# A nanobody against the mannose-specific IIB component of the Lactobacillus PTS system

The nanobody covers a mixed surface on its target, the mannose-specific IIB component of the Lactobacillus PTS system. Greasy side chains from strands, a helix and loops lie alongside a few charged and polar groups.

Target sequence: MKILLTSHGHLAQGIASGFEFIAGKSDHIMTLELDERGIGSYRNRLQELLDGETESVLILADLKGGTPYNESFKYYLTHTEKTRVVSGLNLPMLLELVPPII

Starting nanobody: QVQLQESGGGLVQAGGSLRLSCAASRSDFIIIIMNWYRQPPGMQRELVATIILGSDTDYADSVKGRFTISRDRARNTVYLQMNSLKPEDTGVYYCNALLLDRPRFKLEDYWGQGTQVTVSS

Modelled complex:
């Protein structure tokens, strides 16, 4: 399984950086950020990322009802065996989910 | 194997309270999403409340303000506090969870067996 961190702006990369600092780098973690290029760019990048992934993906969005959440949920509705979406992305959440590498 | 174990159902008078519990039997299974459903007599199962990892909660309109869903991370347990109970709240209450099998790093859906709640007038 993979975990996709997705957010408005740089929050997803910030949380991934904090995780790597505490727990080391993980091949399970991906990021995607909504930026000034807008919704259309985000949707295309999300679709390319998820369509290119062969494993199942747990998507952690920053805010319920925001663009990252809504676009991820739309993808989920047509890929229910592959993806699941939750909101409220934070560092403690990520530390709880990712298994030790040992 | 992991199981969801429900408890706290029973018979109560209208206006009373009950607290339902749903526990994952293994601590290495993480609750990602927990739902409470209910099935009233002769009716279809309906969603009552949801709690998501990160503390987001949502409720059916019919129970909002009366029911509270909460999580005890240490016990790997979710509670449904049901106050101001009405005869219309009568039914079998089911927990449903998306669990992360943390050692295998895999998501799986589970259902509890159901617990009867009966509210007498």
């Amino acid at each position: 399984m993979k975990i996709l961190l997705t957010s408005h702006g740089h929050l997803a990369q910030g949380i991934a950086s904090g995780f790597e600092f505490i727990a080391g780098k993980s091949d399970h973690i991906m990021t995607l950020e909504l930026d000034e290029r807008g919704i259309g760019s985000y949707r295309n990048r999300l679709q390319e990322l998820l369509d290119g992934e062969t494993e199942s993906v747990l998507i952690l969005a920053d805010l319920k009802g925001g663009t990252p959440y809504n676009e991820s949920f739309k993808y989920y509705l047509t890929h229910t065996e592959k993806t699941r979406v939750v909101s409220g992305l934070n560092l403690p959440m990520l530390l709880e989910l990712v298994p030790p590498i040992i | 194997q992991v199981q969801l174990q429900e408890s706290g159902g029973g018979l109560v008078q209208a206006g009373g309270s009950l607290r339902l519990s749903c526990a994952a039997s293994r601590s290495d299974f993480i609750i990602i999403i927990m739902n409470w459903y209910r099935q009233p007599p002769g009716m279809q199962r309906e969603l009552v409340a949801t709690i998501i990892l990160g503390s987001d909660t949502d409720y059916a309109d019919s129970v909002k303000g009366r029911f509270t869903i909460s999580r005890d991370r240490a016990r790997n347990t979710v509670y449904l506090q049901m106050n101001s109970l009405k005869p219309e709240d009568t039914g079998v209450y089911y927990c449903n969870a998306l669990l992360l099998d943390r050692p295998r790093f895999k998501l799986e859906d589970y259902w509890g067996q159901g617990t009867q709640v009966t509210v007498s007038s």

Residues are numbered sequentially along each chain, not by an antibody scheme. All structures and binding outcomes here come from computation, and none has been measured.

At the start, the binder's CDR1 touches target Leu58, Val86 and Glu96, while CDR2 meets target Val86, Ser87, Met93 and Leu97. CDR3 reaches target Met1, Ile3, His28 and Arg84, as well as the stretch from Glu96 to Pro99. Each variant is made from and compared with the parent, the best design so far.

## The helix, the strand and the chain ends

The first change, I30V, has a neutral predicted effect. Binder Ile30 in CDR1 rests against Glu96 on the target's helix, and valine does the same with a carbon fewer. That carbon appears dispensable, and the starting design remains the parent.

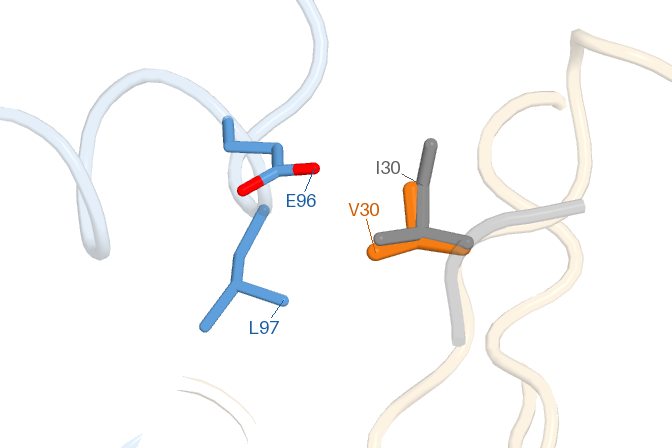
The I30V change near target Glu96 and Leu97, with the old side chain in gray, the new one in orange and target residues in blue. Throughout, dashed lines are the polar contacts of just the one model drawn; the discussion ignores those that don't recur across predictions.

A variant combining D56Y and F105I comes out far behind in the prediction. In the parent, binder Asp56 in CDR2 hydrogen-bonds to target Ser87, and binder Phe105 in CDR3 nestles among target Met1, Ile3, His28, Val98 and Pro99. The variant cannot be placed reliably on the target, so its contacts are unknown and neither change can be singled out.

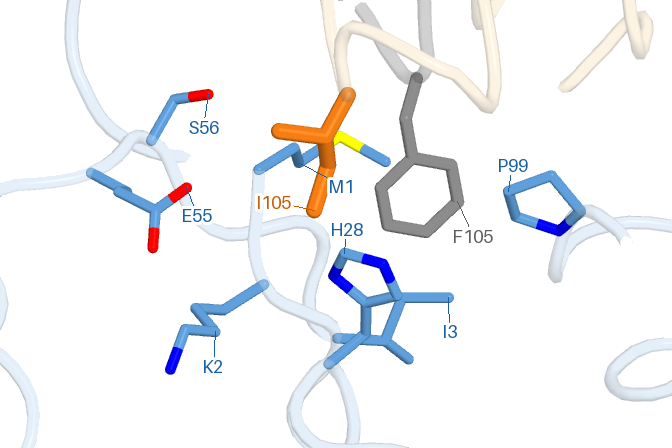
F105I laid onto the parent's pose, near target Met1, Ile3, His28 and Pro99.

With I52E, the design is superior by the score. Binder Ile52 in CDR2 only leans on target Val86. Glutamate keeps that contact and adds hydrogen bonds to the backbone and side chain of target Ser87, suggesting that this strand rewards a polar group with enough reach. The salt bridge from binder Arg71 to target Glu96 is lost, but the variant still becomes the parent.

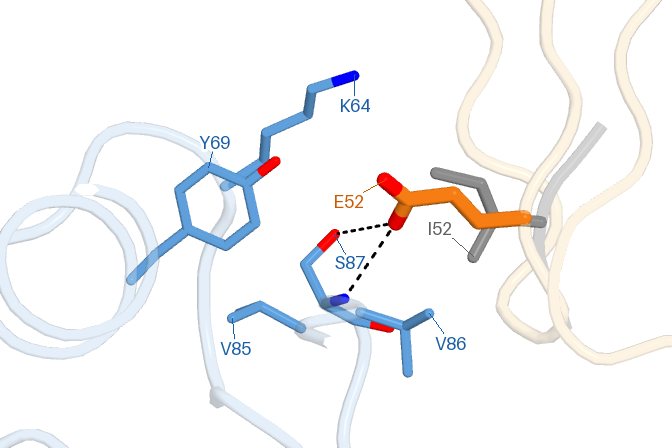
I52E beside target Lys64, Val86 and Ser87.

Together, E52N and L100I have a strongly negative predicted effect. The shorter Asn52 still touches target Val86 but loses the bonds to Ser87. In CDR3, binder Leu100 spans target Met1 and Leu97, whereas isoleucine, which branches closer to the backbone, reaches only Met1. Either loss could matter, and a new salt bridge from binder Asp58 to target Lys64 does not compensate.

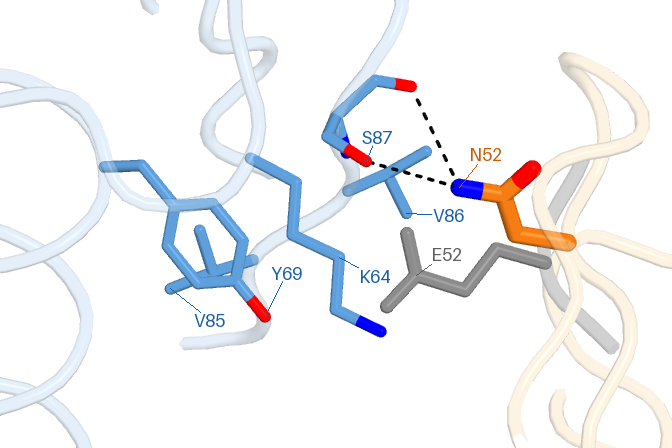
E52N with target Lys64, Val86 and Ser87.

## CDR3 around target Met1, and CDR2 along the strand

The F105H variant is inferior by the score. Histidine gains a hydrogen bond to the backbone of target Met1 and stays against Met1, His28 and Pro99, but gives up phenylalanine's contacts with Ile3 and Val98. A smaller, more polar ring probably fills this greasy pocket less well.

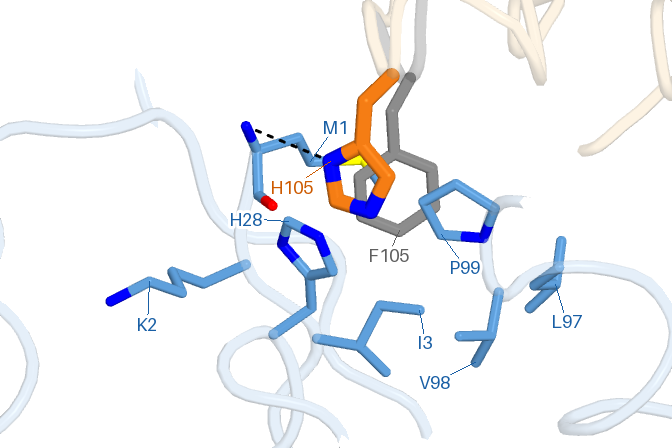
F105H among target Met1, Ile3, His28, Val98 and Pro99.

Shortening a CDR3 side chain with L98A leaves the prediction about level. Binder Leu98 lies against target Arg84, which alanine hardly reaches. Meanwhile, binder Leu107 trades its contact with target Leu58 for Arg84, which may offset the loss. The parent keeps Leu98.

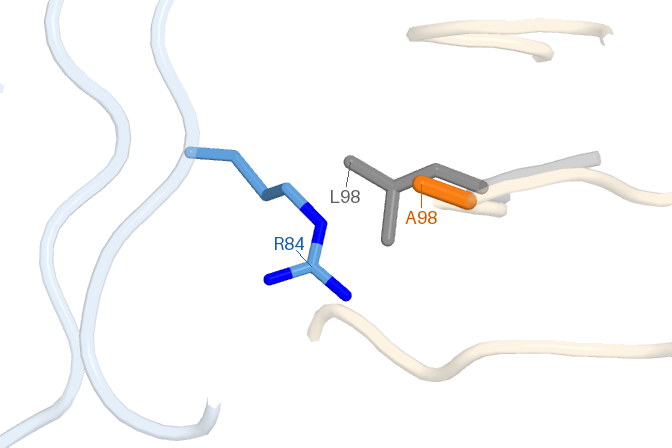
L98A next to target Arg84.

The pair E52Y and D58N roughly ties with the parent by the score and is not kept. Tyr52 retains contact with target Val86 without glutamate's bonds to Ser87, and binder Ile33 loses its own contact with Val86. Binder position 58 only grazes target Lys64, as either aspartate or asparagine. The contacts do not explain why these losses are tolerated.

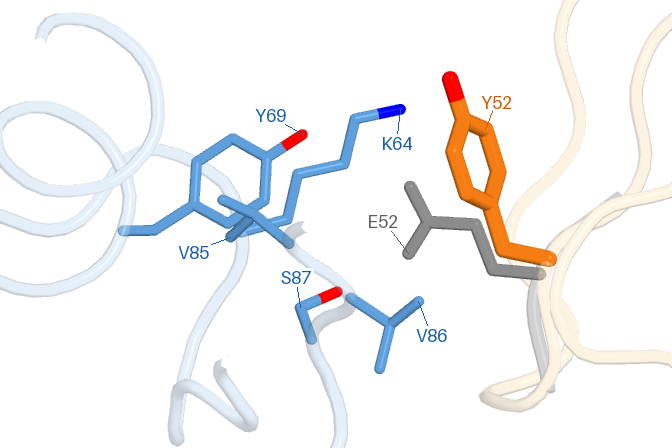
E52Y near target Lys64, Tyr69, Val86 and Ser87.

For L107N, the predicted effect is negative. Binder Leu107 in CDR3 bridges target Met1 and Leu58, while asparagine holds only Met1. A polar amide is plausibly a poor substitute between these hydrophobic side chains, which offer little to replace its hydrogen bonds with water.

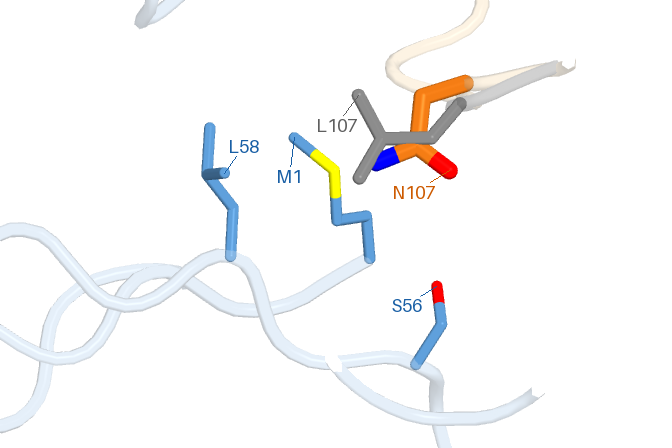
L107N beside target Met1, Ser56 and Leu58.

F105V puts the design far behind in the prediction. Of the target residues surrounding the phenylalanine ring, valine keeps Met1 and Pro99 but loses Ile3, His28 and Val98. Hydrophobic character alone seems insufficient when the side chain is this short.

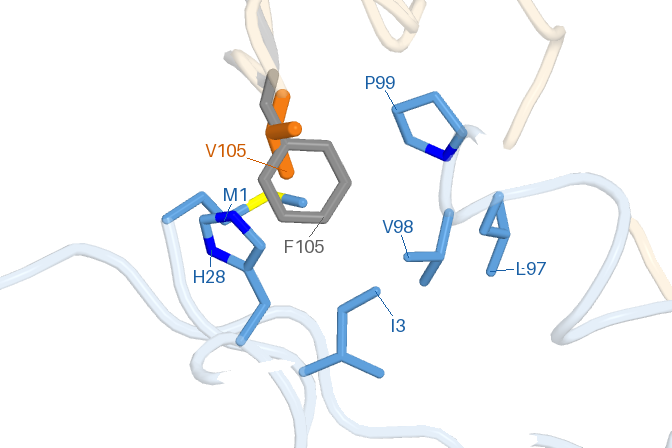
F105V with target Met1, Ile3, His28, Val98 and Pro99.

The F105L change is inferior by the score. Leucine touches target Met1, His28 and Pro99 but, like histidine, misses Ile3 and Val98. Both of these medium-sized residues cost less than valine, which suggests that reach across the pocket matters. Phe105 stays in the parent.

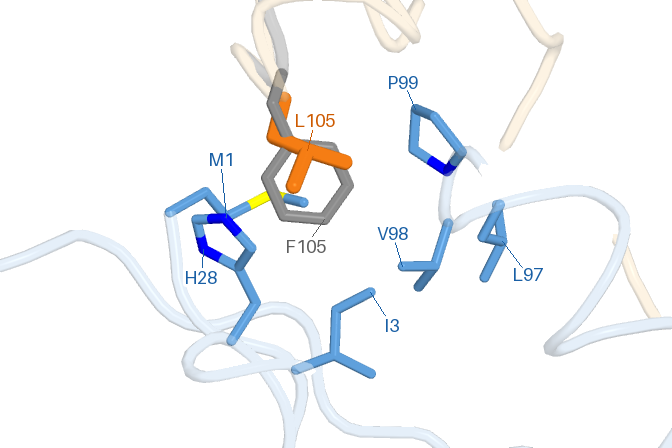
F105L surrounded by target Met1, Ile3, His28, Val98 and Pro99.

## Target Lys64 and the patch around Leu97

Removing a side chain with D56G makes little difference to the prediction. Binder Asp56 touches target Lys64 and hydrogen-bonds to Ser87, whereas glycine has no lasting contact. Binder Glu52 and Asp58 both form salt bridges with target Lys64 in this variant, perhaps making up the difference. The parent is unchanged.

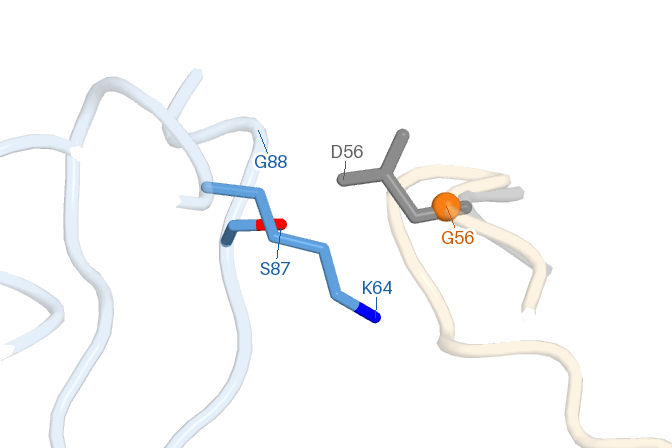
D56G near target Lys64, Ser87 and Gly88.

The predicted effect of L100D is strongly negative. Binder Leu100 sits against target Met1 and Leu97, and aspartate scarcely reaches either. The likely cost is both the lost packing and a charge placed beside greasy side chains that cannot stabilize it.

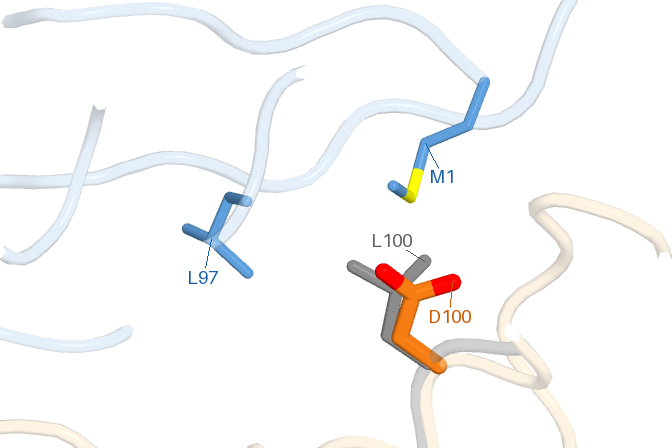
L100D beside target Met1 and Leu97.

On its own, D56Y comes out ahead in the prediction and is carried forward. Tyrosine gives up aspartate's hydrogen bond to target Ser87 but stays against Lys64. Salt bridges form from binder Glu52 to target Lys64 and from binder Arg71 to target Glu96, and binder Leu107 regains target Arg84. The Glu52 bridge also appears with glycine, without a gain, so the broad ring against the lysine's long side chain may contribute. In hindsight, F105I is the likelier liability in the earlier pairing, although the parent differs.

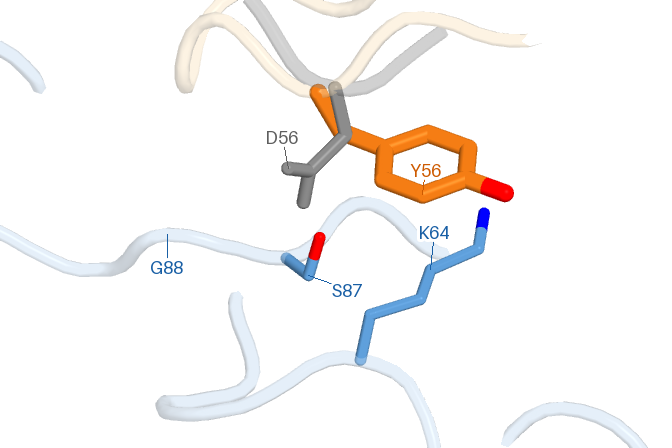
D56Y with target Lys64, Ser87 and Gly88.

A variant carrying Y56D and K106E is inferior by the score. Asp56 recovers its bond to target Ser87, but binder Glu52 loses its bond to that serine's side chain, and binder Arg71 lets go of target Glu96. Binder position 106 has no persistent target contact with either charge. Undoing the tyrosine could account for the result, though an effect of K106E cannot be excluded.

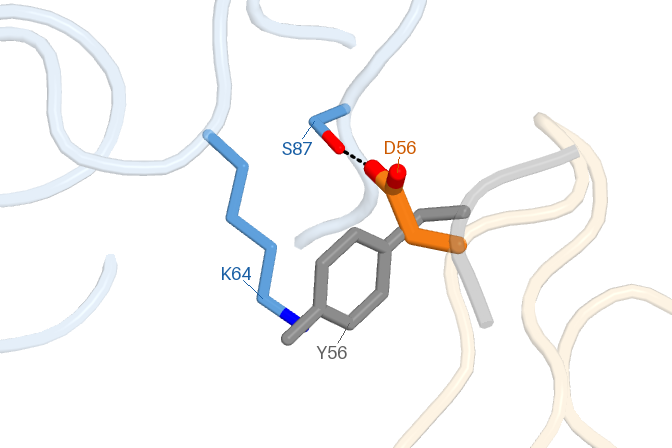
Y56D next to target Lys64 and Ser87.

Combining L53I with F105W has a positive predicted effect, and both changes enter the parent. In CDR2, Ile53 covers target Met93 and Leu97 just as leucine does. Trp105 keeps all of phenylalanine's partners, extends to target Leu97, and hydrogen-bonds to target His28 and the Met1 backbone. Nearby, binder Arg102 shifts its hydrogen bonding from the backbone of target Glu96 and Val98 to that of Leu97. The larger ring fits the earlier size trend, but the gain belongs to the pair.

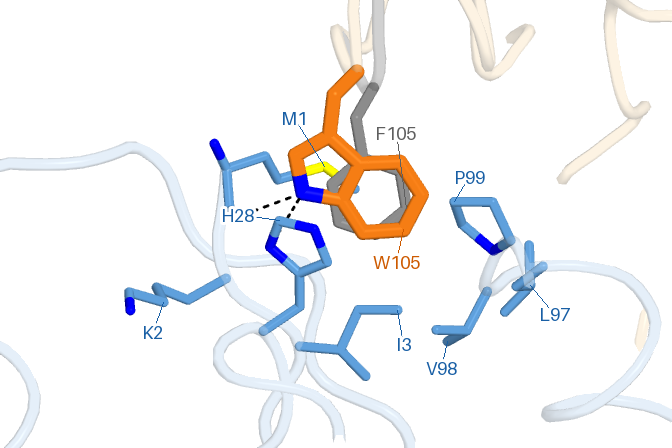
F105W among target Met1, Ile3, His28, Leu97, Val98 and Pro99.

## The charged rim: target Glu96, Arg84 and Lys64

With I30H and Y56Q, the design is far inferior by the score. His30 keeps isoleucine's contact with target Glu96 and adds a hydrogen bond to it. Gln56 leaves target Lys64 and merely brushes Ser87 and Gly88, while the salt bridge from binder Glu52 to Lys64 disappears. Disruption around the lysine is a plausible cause, but the histidine may share responsibility.

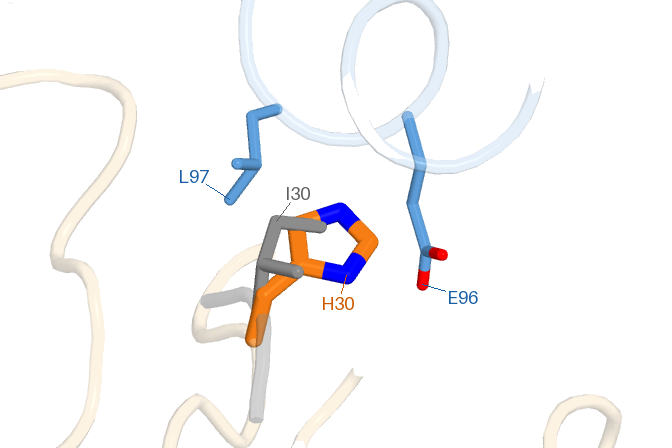
I30H beside target Glu96 and Leu97.

The variant with L98P and W105F comes out behind in the prediction. Pro98 retains little of leucine's contact with target Arg84. Phe105 still occupies the pocket and bonds to target Met1 backbone to backbone, but lacks tryptophan's contact with Leu97 and hydrogen bond to His28. This comparison cannot divide the cost between the changes.

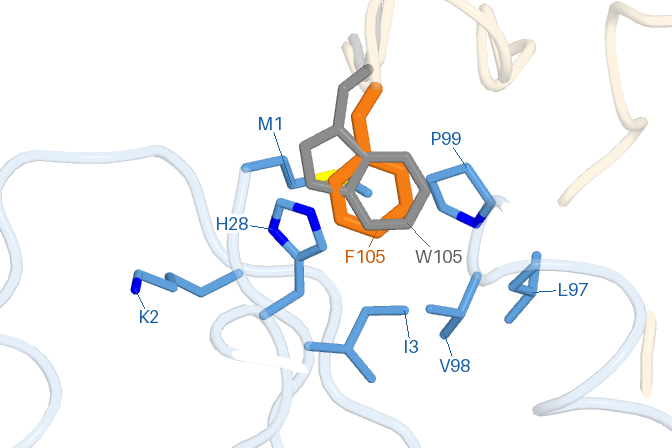
W105F with target Met1, Ile3, His28, Leu97 and Pro99.

Taken alone, L98P has a negative predicted effect, so the previous setback need not come from losing tryptophan. Contact with target Arg84 again fades. Because alanine loses the same contact without penalty, the likelier problem is proline itself, which restricts the backbone and lacks an amide hydrogen, possibly disturbing the base of CDR3.

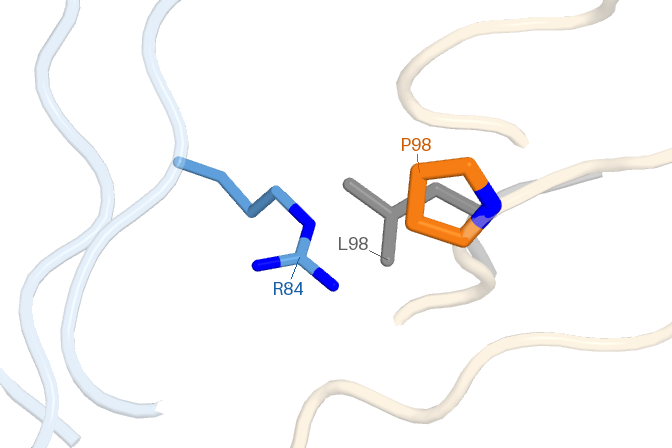
L98P near target Arg84.

E52F comes out far behind in the prediction. Phenylalanine preserves contact with target Val86 but cannot supply glutamate's salt bridge to Lys64 or its hydrogen bonds to Ser87. Losing these probably matters, although the earlier variant with Tyr52 holds level without them. That variant has a ring hydroxyl, carries D58N and comes from a parent lacking Tyr56 and the Lys64 bridge, any of which might explain the difference.

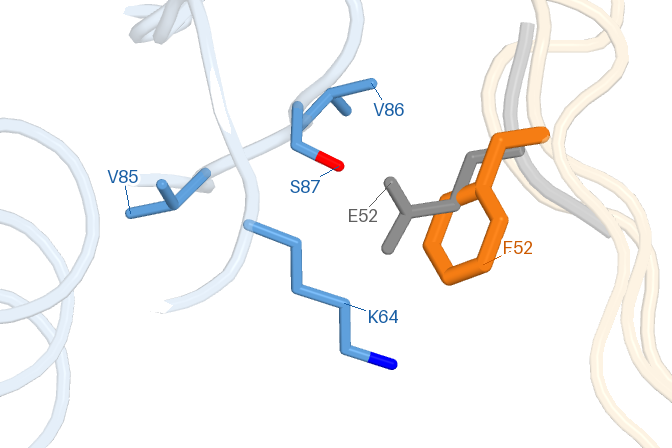
E52F beside target Lys64, Val85, Val86 and Ser87.

## The whole interface

The best design overall is the parent carrying I52E, L53I, D56Y and F105W. It is far superior to the starting design by the score, and its interface is predicted with confidence.

Final nanobody: QVQLQESGGGLVQAGGSLRLSCAASRSDFIIIIMNWYRQPPGMQRELVATIEIGSYTDYADSVKGRFTISRDRARNTVYLQMNSLKPEDTGVYYCNALLLDRPRWKLEDYWGQGTQVTVSS

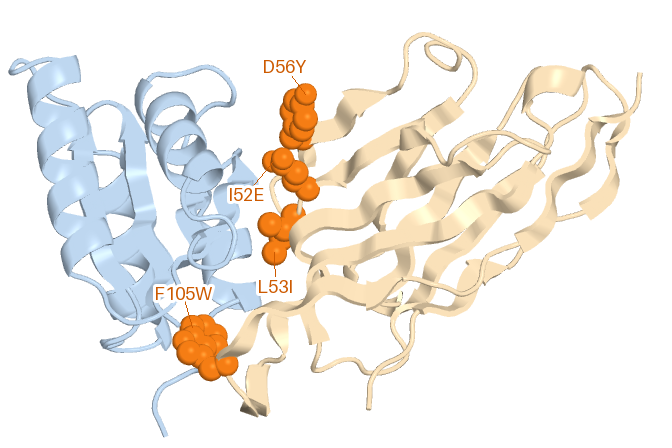
The whole final complex, with the target in pale blue, the binder in pale orange and side chains that differ from the start as orange spheres.

The predictions favor a large aromatic residue at binder position 105, filling the pocket lined by target Met1, Ile3, His28, Val98 and Pro99. Phenylalanine serves, and tryptophan accompanies Ile53 in the best design. Leucines at binder positions 100 and 107 extend the hydrophobic cover across target Met1, Leu97 and Leu58.

In CDR2, the favored combination is glutamate at 52, engaging target Ser87 and Lys64, with tyrosine at 56 against that same lysine. Binder Arg71 and Arg73 pair with target Glu96, and binder Asp109 with target Arg84, though no variant tests these residues directly. Valine at binder position 30 and alanine at 98 are tolerated.

The predictions argue against smaller side chains at binder position 105, aspartate at 100, asparagine at 107, proline at 98 and phenylalanine at 52. Overall, they favor keeping the greasy patch well filled and placing polar groups where the target offers them a partner.